Biochemist: The target is a Rieske domain-containing protein from Actinomadura rubrobrunea: MTASDRVRVSVSTGATRCERRTCPFTAMISIHINDRSINRTYDMCWLHWRNLVALHANGGASVHYEDQAVELIARAN

The starting nanobody, numbered sequentially along its chain, is: QVQLVESGGGLVQAGGSLRLSCAASGSILSLSDVGWYRQAPGKQRELVAAITRGGRTDYADSVKGRFTLSRDNAKNTVYLQMNSLKPEDTAVYYCNVDDPRSYWGQGTQVTVSS

Predicted complex (target, then binder):
């Protein structure tokens, strides 16, 4: 993990549900936030992952996409 | 200013079909992921289907296999095909875009009689 990156985007490793409240979809993208007072990982579906990244990036957080996430996102779009 | 307009709702017998449309002013839908929500009286709004800007779809278990989302980017429209409708599908259906602001349509009523 790059120590300077405050947001890291990876492929979700489990059959977990999207962590957006009440979302029924399977998580596809894992987002590790180390920004301000937050240090945790969120699993997010295709509908909700971009907004979480944008929330932190718009506040100035550096974002790193792992290679497998780049590939998965490209195929899904 | 972006406006979303749902259409295609109505009254249908159980087992029937309806096709809902979500149309937008401007080109916002061609660049955005779209969610379809529904809300029955006295219940919380629930997400039932989503389509990404690239056309990938996902569905809640309660509608999987019966509902199909598609998009026509040339017409800036997203369609929700609803087949094998059940009385429990009765609700107001809304399309939604969050990018970066949240946009909601006014909703279209779907009523499924037994």
């Amino acid at each position: 993990m790059t120590a300077s990156d405050r947001v890291r985007v990876s492929v979700s490793t489990g059959a977990t549900r999207c962590e957006r409240r009440t979302c029924p979809f399977t998580a596809m993208i894992s987002i590790h936030i180390n920004d301000r007072s937050i240090n945790r990982t969120y699993d997010m579906c295709w509908l909700h992952w971009r907004n979480l990244v944008a929330l932190h990036a718009n506040g100035g957080a550096s974002v790193h996409y792992e290679d497998q996430a780049v590939e998965l996102i490209a195929r899904a779009n | 200013q972006v406006q979303l307009v749902e259409s295609g709702g109505g009254l249908v017998q159980a087992g029937g079909s309806l096709r809902l449309s979500c149309a937008a002013s401007g080109s916002i839908l061609s660049l955005s992921d779209v969610g379809w929500y529904r809300q029955a009286p006295g219940k919380q709004r629930e997400l039932v289907a989503a389509i990404t800007r690239g056309g990938r779809t996902d569905y809640a278990d309660s509608v999987k296999g019966r509902f199909t989302l598609s998009r026509d980017n040339a017409k800036n429209t997203v369609y929700l095909q609803m087949n094998s409708l059940k009385p429990e599908d009765t609700a107001v259906y809304y399309c939604n875009v969050d990018d970066p602001r949240s946009y909601w349509g006014q909703g279209t009523q779907v009523t499924v009689s037994s």

Structural biologist: Every structure and outcome here is a computed prediction, untested by experiment.

Biochemist: The first mutant combines G54L and D58L in the binder's CDR2. Gly54 grazes target Ala76 and Asn77, and Asp58 rests against target Phe25. Where does it land relative to the starting design?

Structural biologist: Far below it in predicted binding, so the start remains our working design. The mutant cannot be placed reliably on the target, which leaves no new contacts to read. With both leucines arriving together, I can't assign the loss to either.

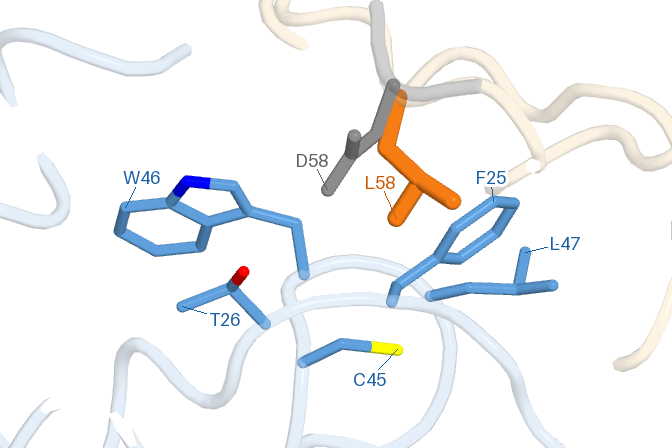
D58L overlaid on the earlier pose near target Phe25 and Thr26, with the old side chain gray, the new one orange and target residues blue. Only one of the repeated predictions is pictured each time, with dashes for its possible hydrogen bonds; the description keeps to bonds found in a majority of the models.

Biochemist: Binder Arg53 lies against target Arg50, two positive charges side by side. Is R53Y likely to strengthen binding?

Structural biologist: No, it is predicted to weaken it greatly, and no dependable binding arrangement emerges. Removing a repulsion sounds helpful, but arginine also offers a long, flexible chain and hydrogen bond donors, which a stiff tyrosine ring may fail to replace.

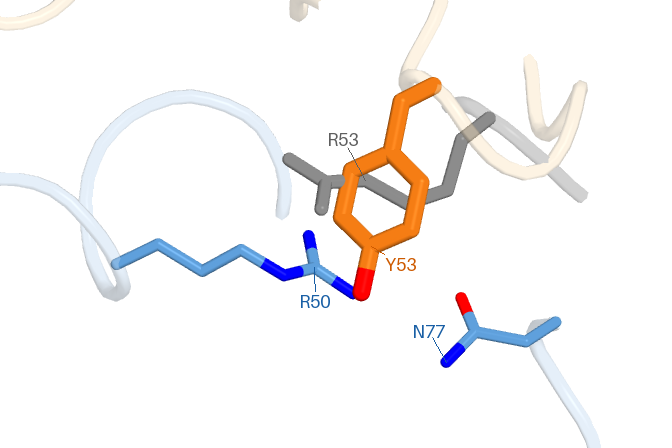
R53Y beside target Arg50 and Asn77.

Biochemist: Take G54L alone, at the glycine that brushes target Ala76 and Asn77. Is that mutant a stronger binder?

Structural biologist: No, it is modelled as a weaker binder, with an uncertain position on the target. Glycine takes little room and allows backbone angles that other residues resist. Leucine may crowd the target's C-terminus or strain the CDR2 turn.

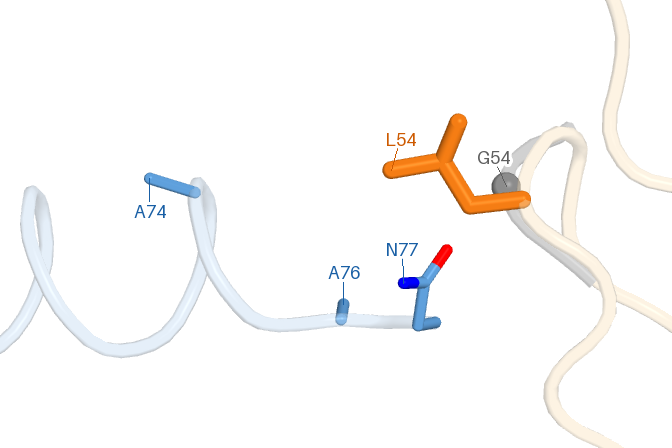
G54L near target Ala74, Ala76 and Asn77.

Biochemist: In CDR1, Val34 makes only glancing contact with target Leu47. Where does V34E land relative to the working design?

Structural biologist: Far below it, the prediction says, with no trustworthy complex. This position usually points into the nanobody's core, so glutamate may bury a charge and disturb the support for the loops.

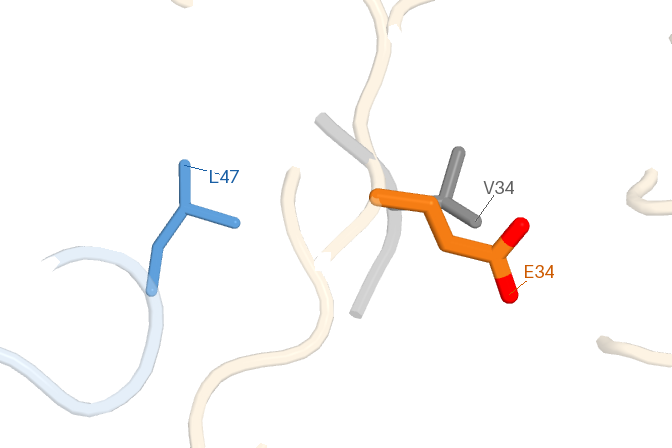
V34E superimposed on the earlier pose, with target Leu47.

Biochemist: Binder Thr52 sits against target Trp46 and hydrogen bonds to the backbone of target Ala76. Is T52F likely to strengthen binding?

Structural biologist: No, predicted binding falls sharply, and the binder finds no settled placement. Phenylalanine lacks the hydroxyl for that hydrogen bond, and its ring is probably too large for the space beside the tryptophan.

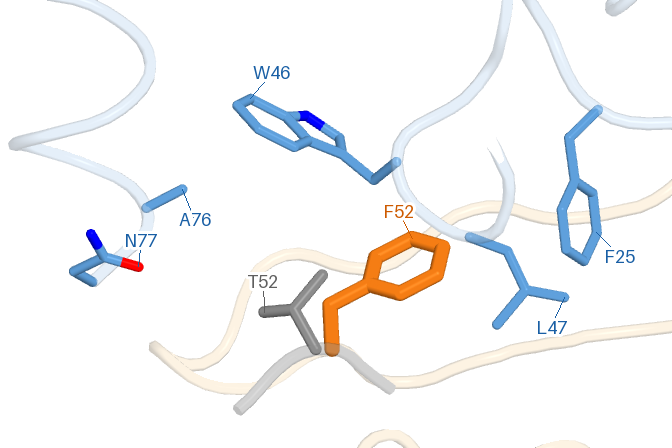
T52F among target Phe25, Trp46, Leu47 and Ala76.

Biochemist: D58E lengthens the binder's acidic side chain that leans on target Phe25. Is this mutant a stronger binder?

Structural biologist: No, it is expected to bind about as well, so we keep Asp58. Glutamate still lies against target Phe25. With the same charge and the same partner, the extra methylene apparently adds little.

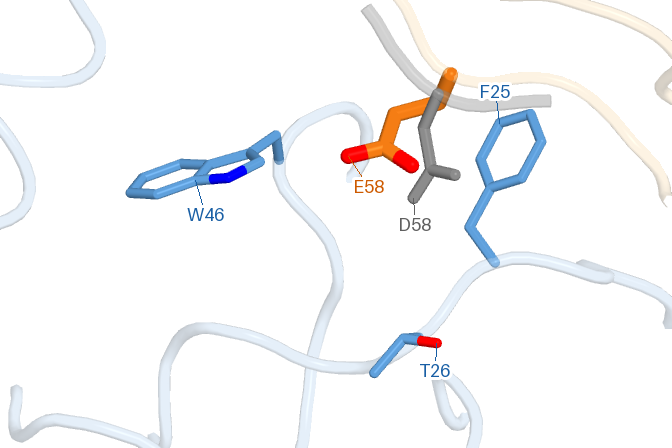
D58E with target Phe25, Thr26 and Trp46.

Biochemist: Now G35D with Y59W. Binder Gly35 just reaches target Leu47, and binder Tyr59 skims target Phe25. Where does the pair land?

Structural biologist: Far below the working design in the predictions, without a credible docked structure. Aspartate could put a charge against a greasy leucine, or tryptophan could be too bulky, but this mutant doesn't separate those possibilities.

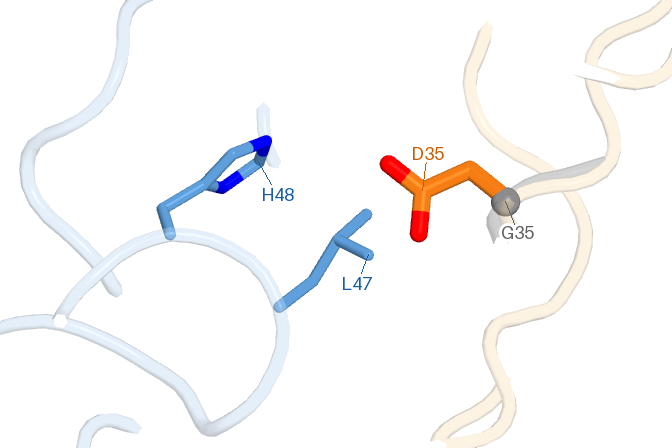
G35D laid onto the earlier pose near target Leu47 and His48.

Biochemist: R53K changes the binder residue next to target Arg50, while D58G removes the side chain that meets target Phe25. Are they likely to strengthen binding together?

Structural biologist: No, they are predicted to weaken it, and the new contacts are too uncertain to describe. Lysine keeps the charge but loses the flat guanidinium group, while glycine gives up surface and loosens the backbone. Either could matter.

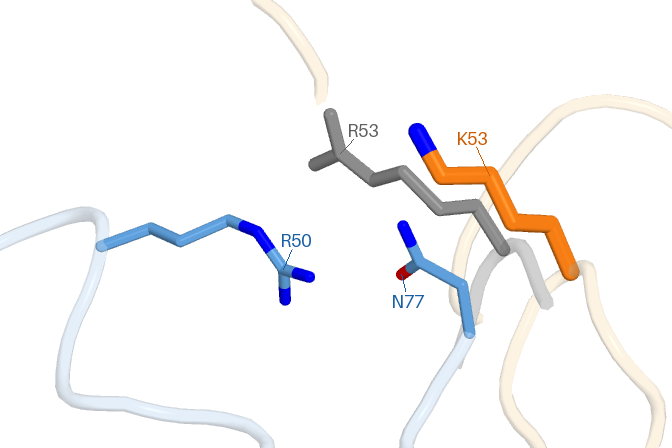
R53K alongside target Arg50 and Asn77.

Biochemist: G54Q puts a polar side chain where the binder's glycine lightly meets target Ala76 and Asn77. Does that make a stronger binder?

Structural biologist: No, a much weaker one by prediction, with no well-defined complex. Since polar glutamine and nonpolar leucine both lose ground, I suspect the difficulty is space or backbone shape.

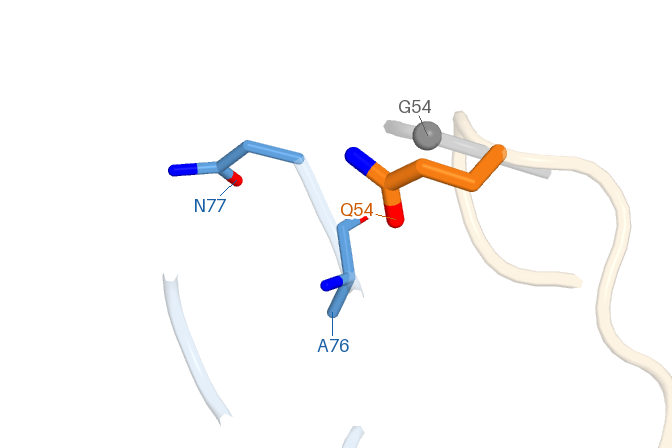
G54Q next to target Ala76 and Asn77.

Biochemist: Suppose R53K comes with G54V, changing both the arginine against target Arg50 and the glycine near target Ala76 and Asn77. Where does that land relative to the working design?

Structural biologist: Its computed binding is far below, and its placement is unreliable. Valine branches close to the backbone and would plausibly suit a glycine turn poorly, though the lysine may share the blame.

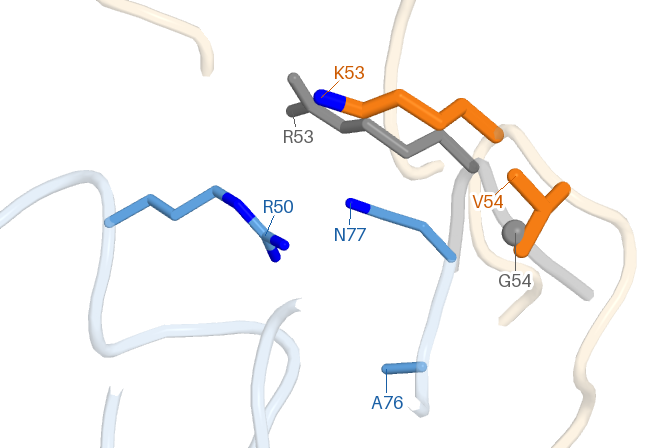
R53K and G54V with target Arg50, Ala76 and Asn77.

Biochemist: G54R brings a long, positive side chain to that same slight contact with target Ala76 and Asn77. Is it likely to strengthen binding?

Structural biologist: No, the expected binding is much weaker, again without a clear docking position. Hydrophobic, polar and charged replacements have each cost something on their own, which suggests that the loop needs glycine's smallness or flexibility.

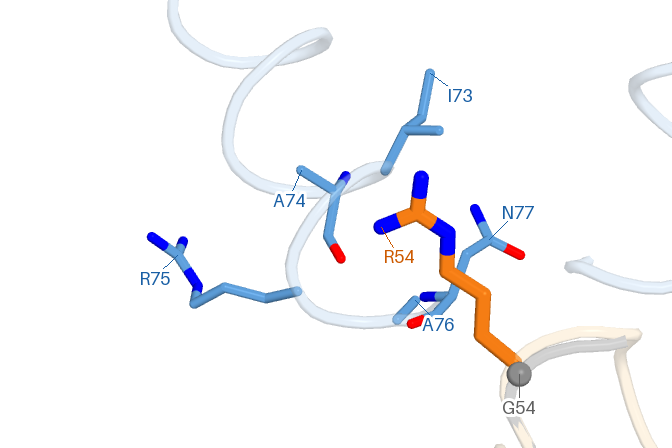
G54R overlaid on the earlier pose beside target Ile73 through Asn77.

Biochemist: What about R53K by itself, keeping a positive charge where the binder's arginine meets target Arg50? Is that a stronger binder?

Structural biologist: No, it is predicted to be far weaker, and I have no reliable contacts for it. Charge alone seems insufficient here, so arginine's reach or hydrogen bonding geometry may be what counts.

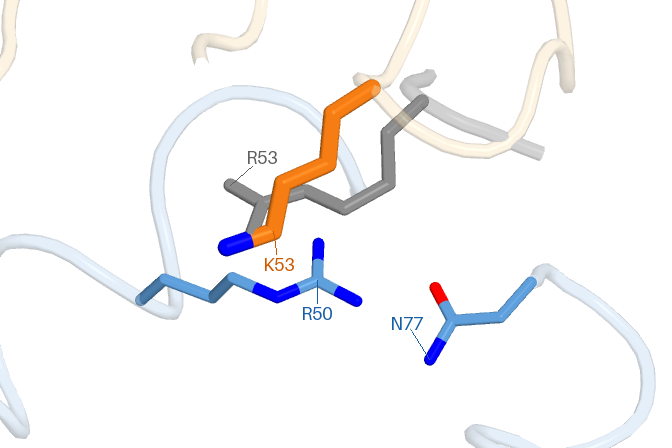
R53K facing target Arg50 and Asn77.

Biochemist: Binder Asp58 rests on target Phe25, and D58F would offer that ring an aromatic partner. Where does this mutant land?

Structural biologist: Far below the working design as modelled, with no convincing bound arrangement. Glutamate is tolerated and phenylalanine is not, so the site may prefer an acidic group or lack room for a ring. An aromatic neighbour doesn't guarantee useful stacking.

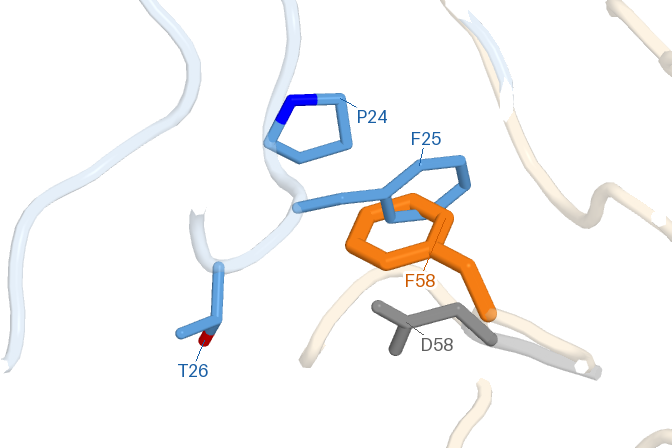
D58F superimposed on the earlier pose near target Pro24, Phe25 and Thr26.

Biochemist: Arg56, in CDR2, lies across target Trp46 and Ala76. Is R56M likely to strengthen binding?

Structural biologist: Yes, the prediction is stronger binding, and this becomes the working design. Met56 keeps both contacts, and binder Asp58 gains a hydrogen bond to the backbone of target Thr26. Methionine probably suits this nonpolar patch because it supplies a flexible chain without a charge that must be kept solvated.

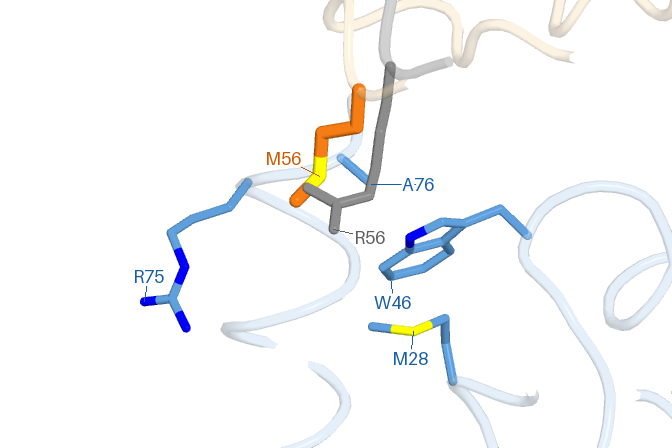
R56M among target Met28, Trp46, Arg75 and Ala76.

Biochemist: On that background come A50P and D58E. Binder Ala50 contacts target Phe25 and Leu47, while Asp58 contacts target Phe25 and bonds to Thr26. Is this mutant a stronger binder?

Structural biologist: No, it is computed to be much weaker, with an unresolved interface. Proline may disrupt the strand leading into CDR2. However, D58E was neutral only before the Thr26 bond appeared, so I can't assume it is harmless now.

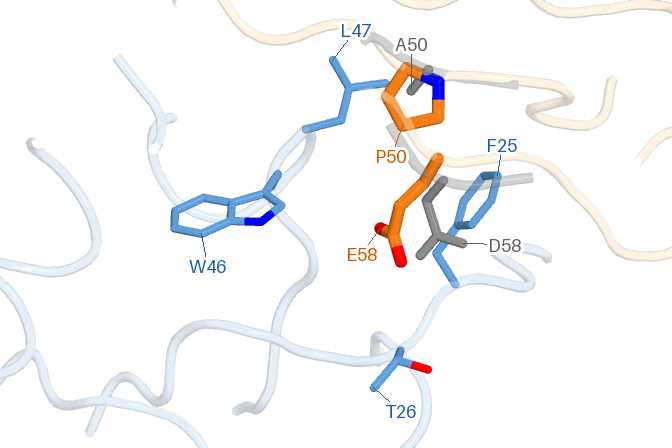
A50P and D58E with target Phe25, Thr26, Trp46 and Leu47.

Biochemist: Y59F takes the hydroxyl off the binder tyrosine that skims target Phe25. Where does it land relative to the working design?

Structural biologist: Above it in predicted binding, so Y59F is carried forward with R56M. Phe59 makes only faint contact with target Pro24 and Phe25. That hardly explains the gain, though a less polar ring might sit more comfortably beside them.

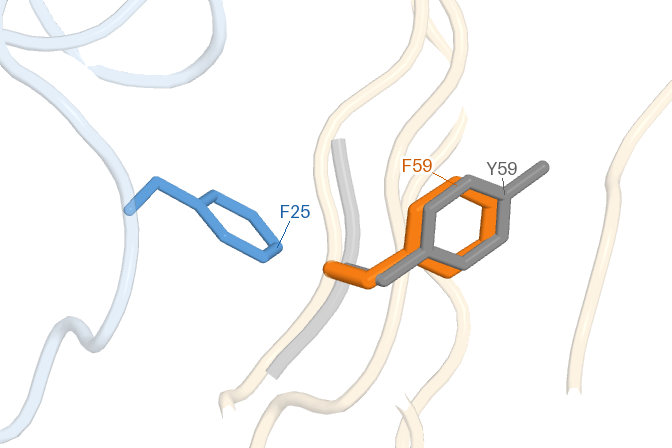
Y59F near target Phe25.

Biochemist: In this working design, Arg53 touches target Asn77 as well as the like-charged Arg50. Is R53K likely to strengthen binding here?

Structural biologist: No, it is predicted to weaken it, and arginine stays. Lys53 still touches target Asn77 and remains near the charge of Arg50, but no longer nestles against it. Binder Asp33 also loses its salt bridge to that arginine. Lysine thus seems to keep the repulsion while giving up compensating contacts.

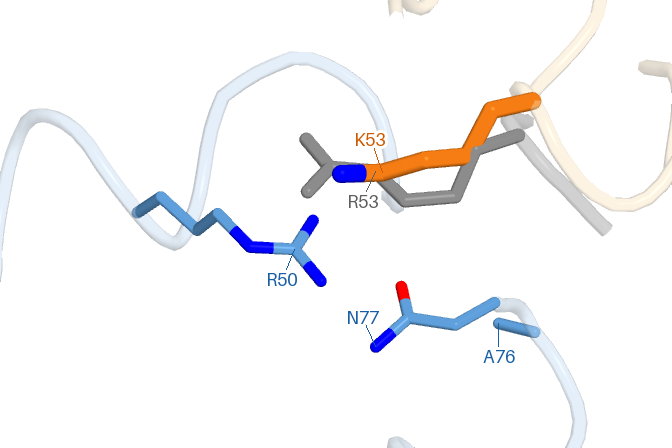
R53K with target Arg50, Ala76 and Asn77.

Biochemist: Consider D33T with P100S. Asp33 in CDR1 makes that salt bridge to target Arg50, and Pro100 in CDR3 has no consistent target contact. Is this mutant a stronger binder?

Structural biologist: Yes, stronger by prediction, and both changes are kept. Thr33 trades the salt bridge for contact with target Trp46 and Leu47, while Ser100 still has no regular partner. In CDR3, Asp99 gains a salt bridge to target Arg20, and the backbone of Asp98 hydrogen bonds to target Asn51. Binder Met56 now also reaches target Arg75. Binder Ala50 loses contact with target Leu47, and Arg53 is no longer close to the charge of target Arg50.

Threonine's methyl group may suit the hydrophobic patch, and serine may free CDR3 to approach the target, but neither change can be credited alone.

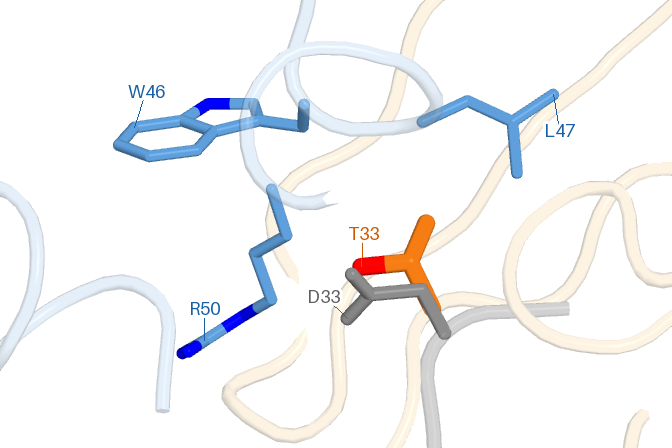
D33T beside target Trp46, Leu47 and Arg50.

Biochemist: Which design comes out best overall?

Structural biologist: The one carrying D33T, R56M, Y59F and P100S. It is predicted to bind far better than the start, with a confidently modelled interface. Its sequence is: QVQLVESGGGLVQAGGSLRLSCAASGSILSLSTVGWYRQAPGKQRELVAAITRGGMTDFADSVKGRFTLSRDNAKNTVYLQMNSLKPEDTAVYYCNVDDSRSYWGQGTQVTVSS

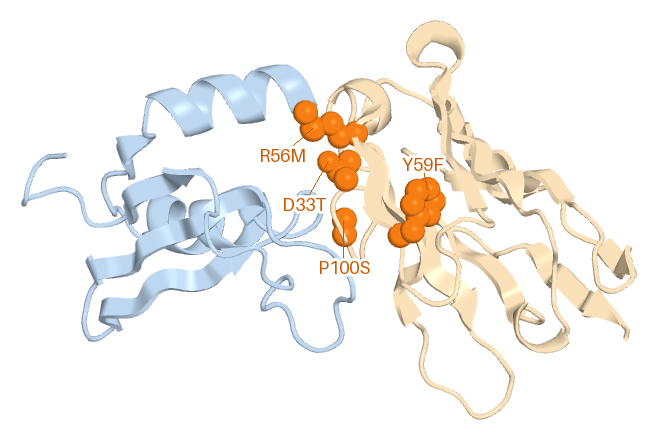
The whole final complex, with the target pale blue, the binder pale orange and the side chains that differ from the start as orange spheres.

Biochemist: So what does this target want from a binder?

Structural biologist: The predictions favor covering its hydrophobic patch of Pro24, Phe25, Trp46 and Leu47 with small or flexible, mostly uncharged side chains. Binder Thr33, Ala50, Thr52 and Met56 do this, helped by the binder's own framework Leu47 and Ala60. Methionine is preferred to arginine at position 56, and phenylalanine to tyrosine at 59.

They also favor hydrogen bonds around that patch. Binder Thr52 and the backbone of Gly54 bond to the backbone of target Ala76, binder Arg53 to the backbone of target Asn77, and binder Asp58 to target Thr26. Acidic residues meet the surrounding arginines, with binder Asp61 pairing with target Arg17, despite binder Lys64 nearby, and Asp99 with target Arg20. Asp99 also bonds to target His48, and the Asp98 backbone to target Asn51.

On the binder, the predictions argue against replacing Gly54, swapping Arg53 for tyrosine or even lysine, putting phenylalanine at 52 or 58, and placing an acid at 34. Aspartate at 35, tryptophan at 59 and proline at 50 are also suspect, though each appears only alongside another change.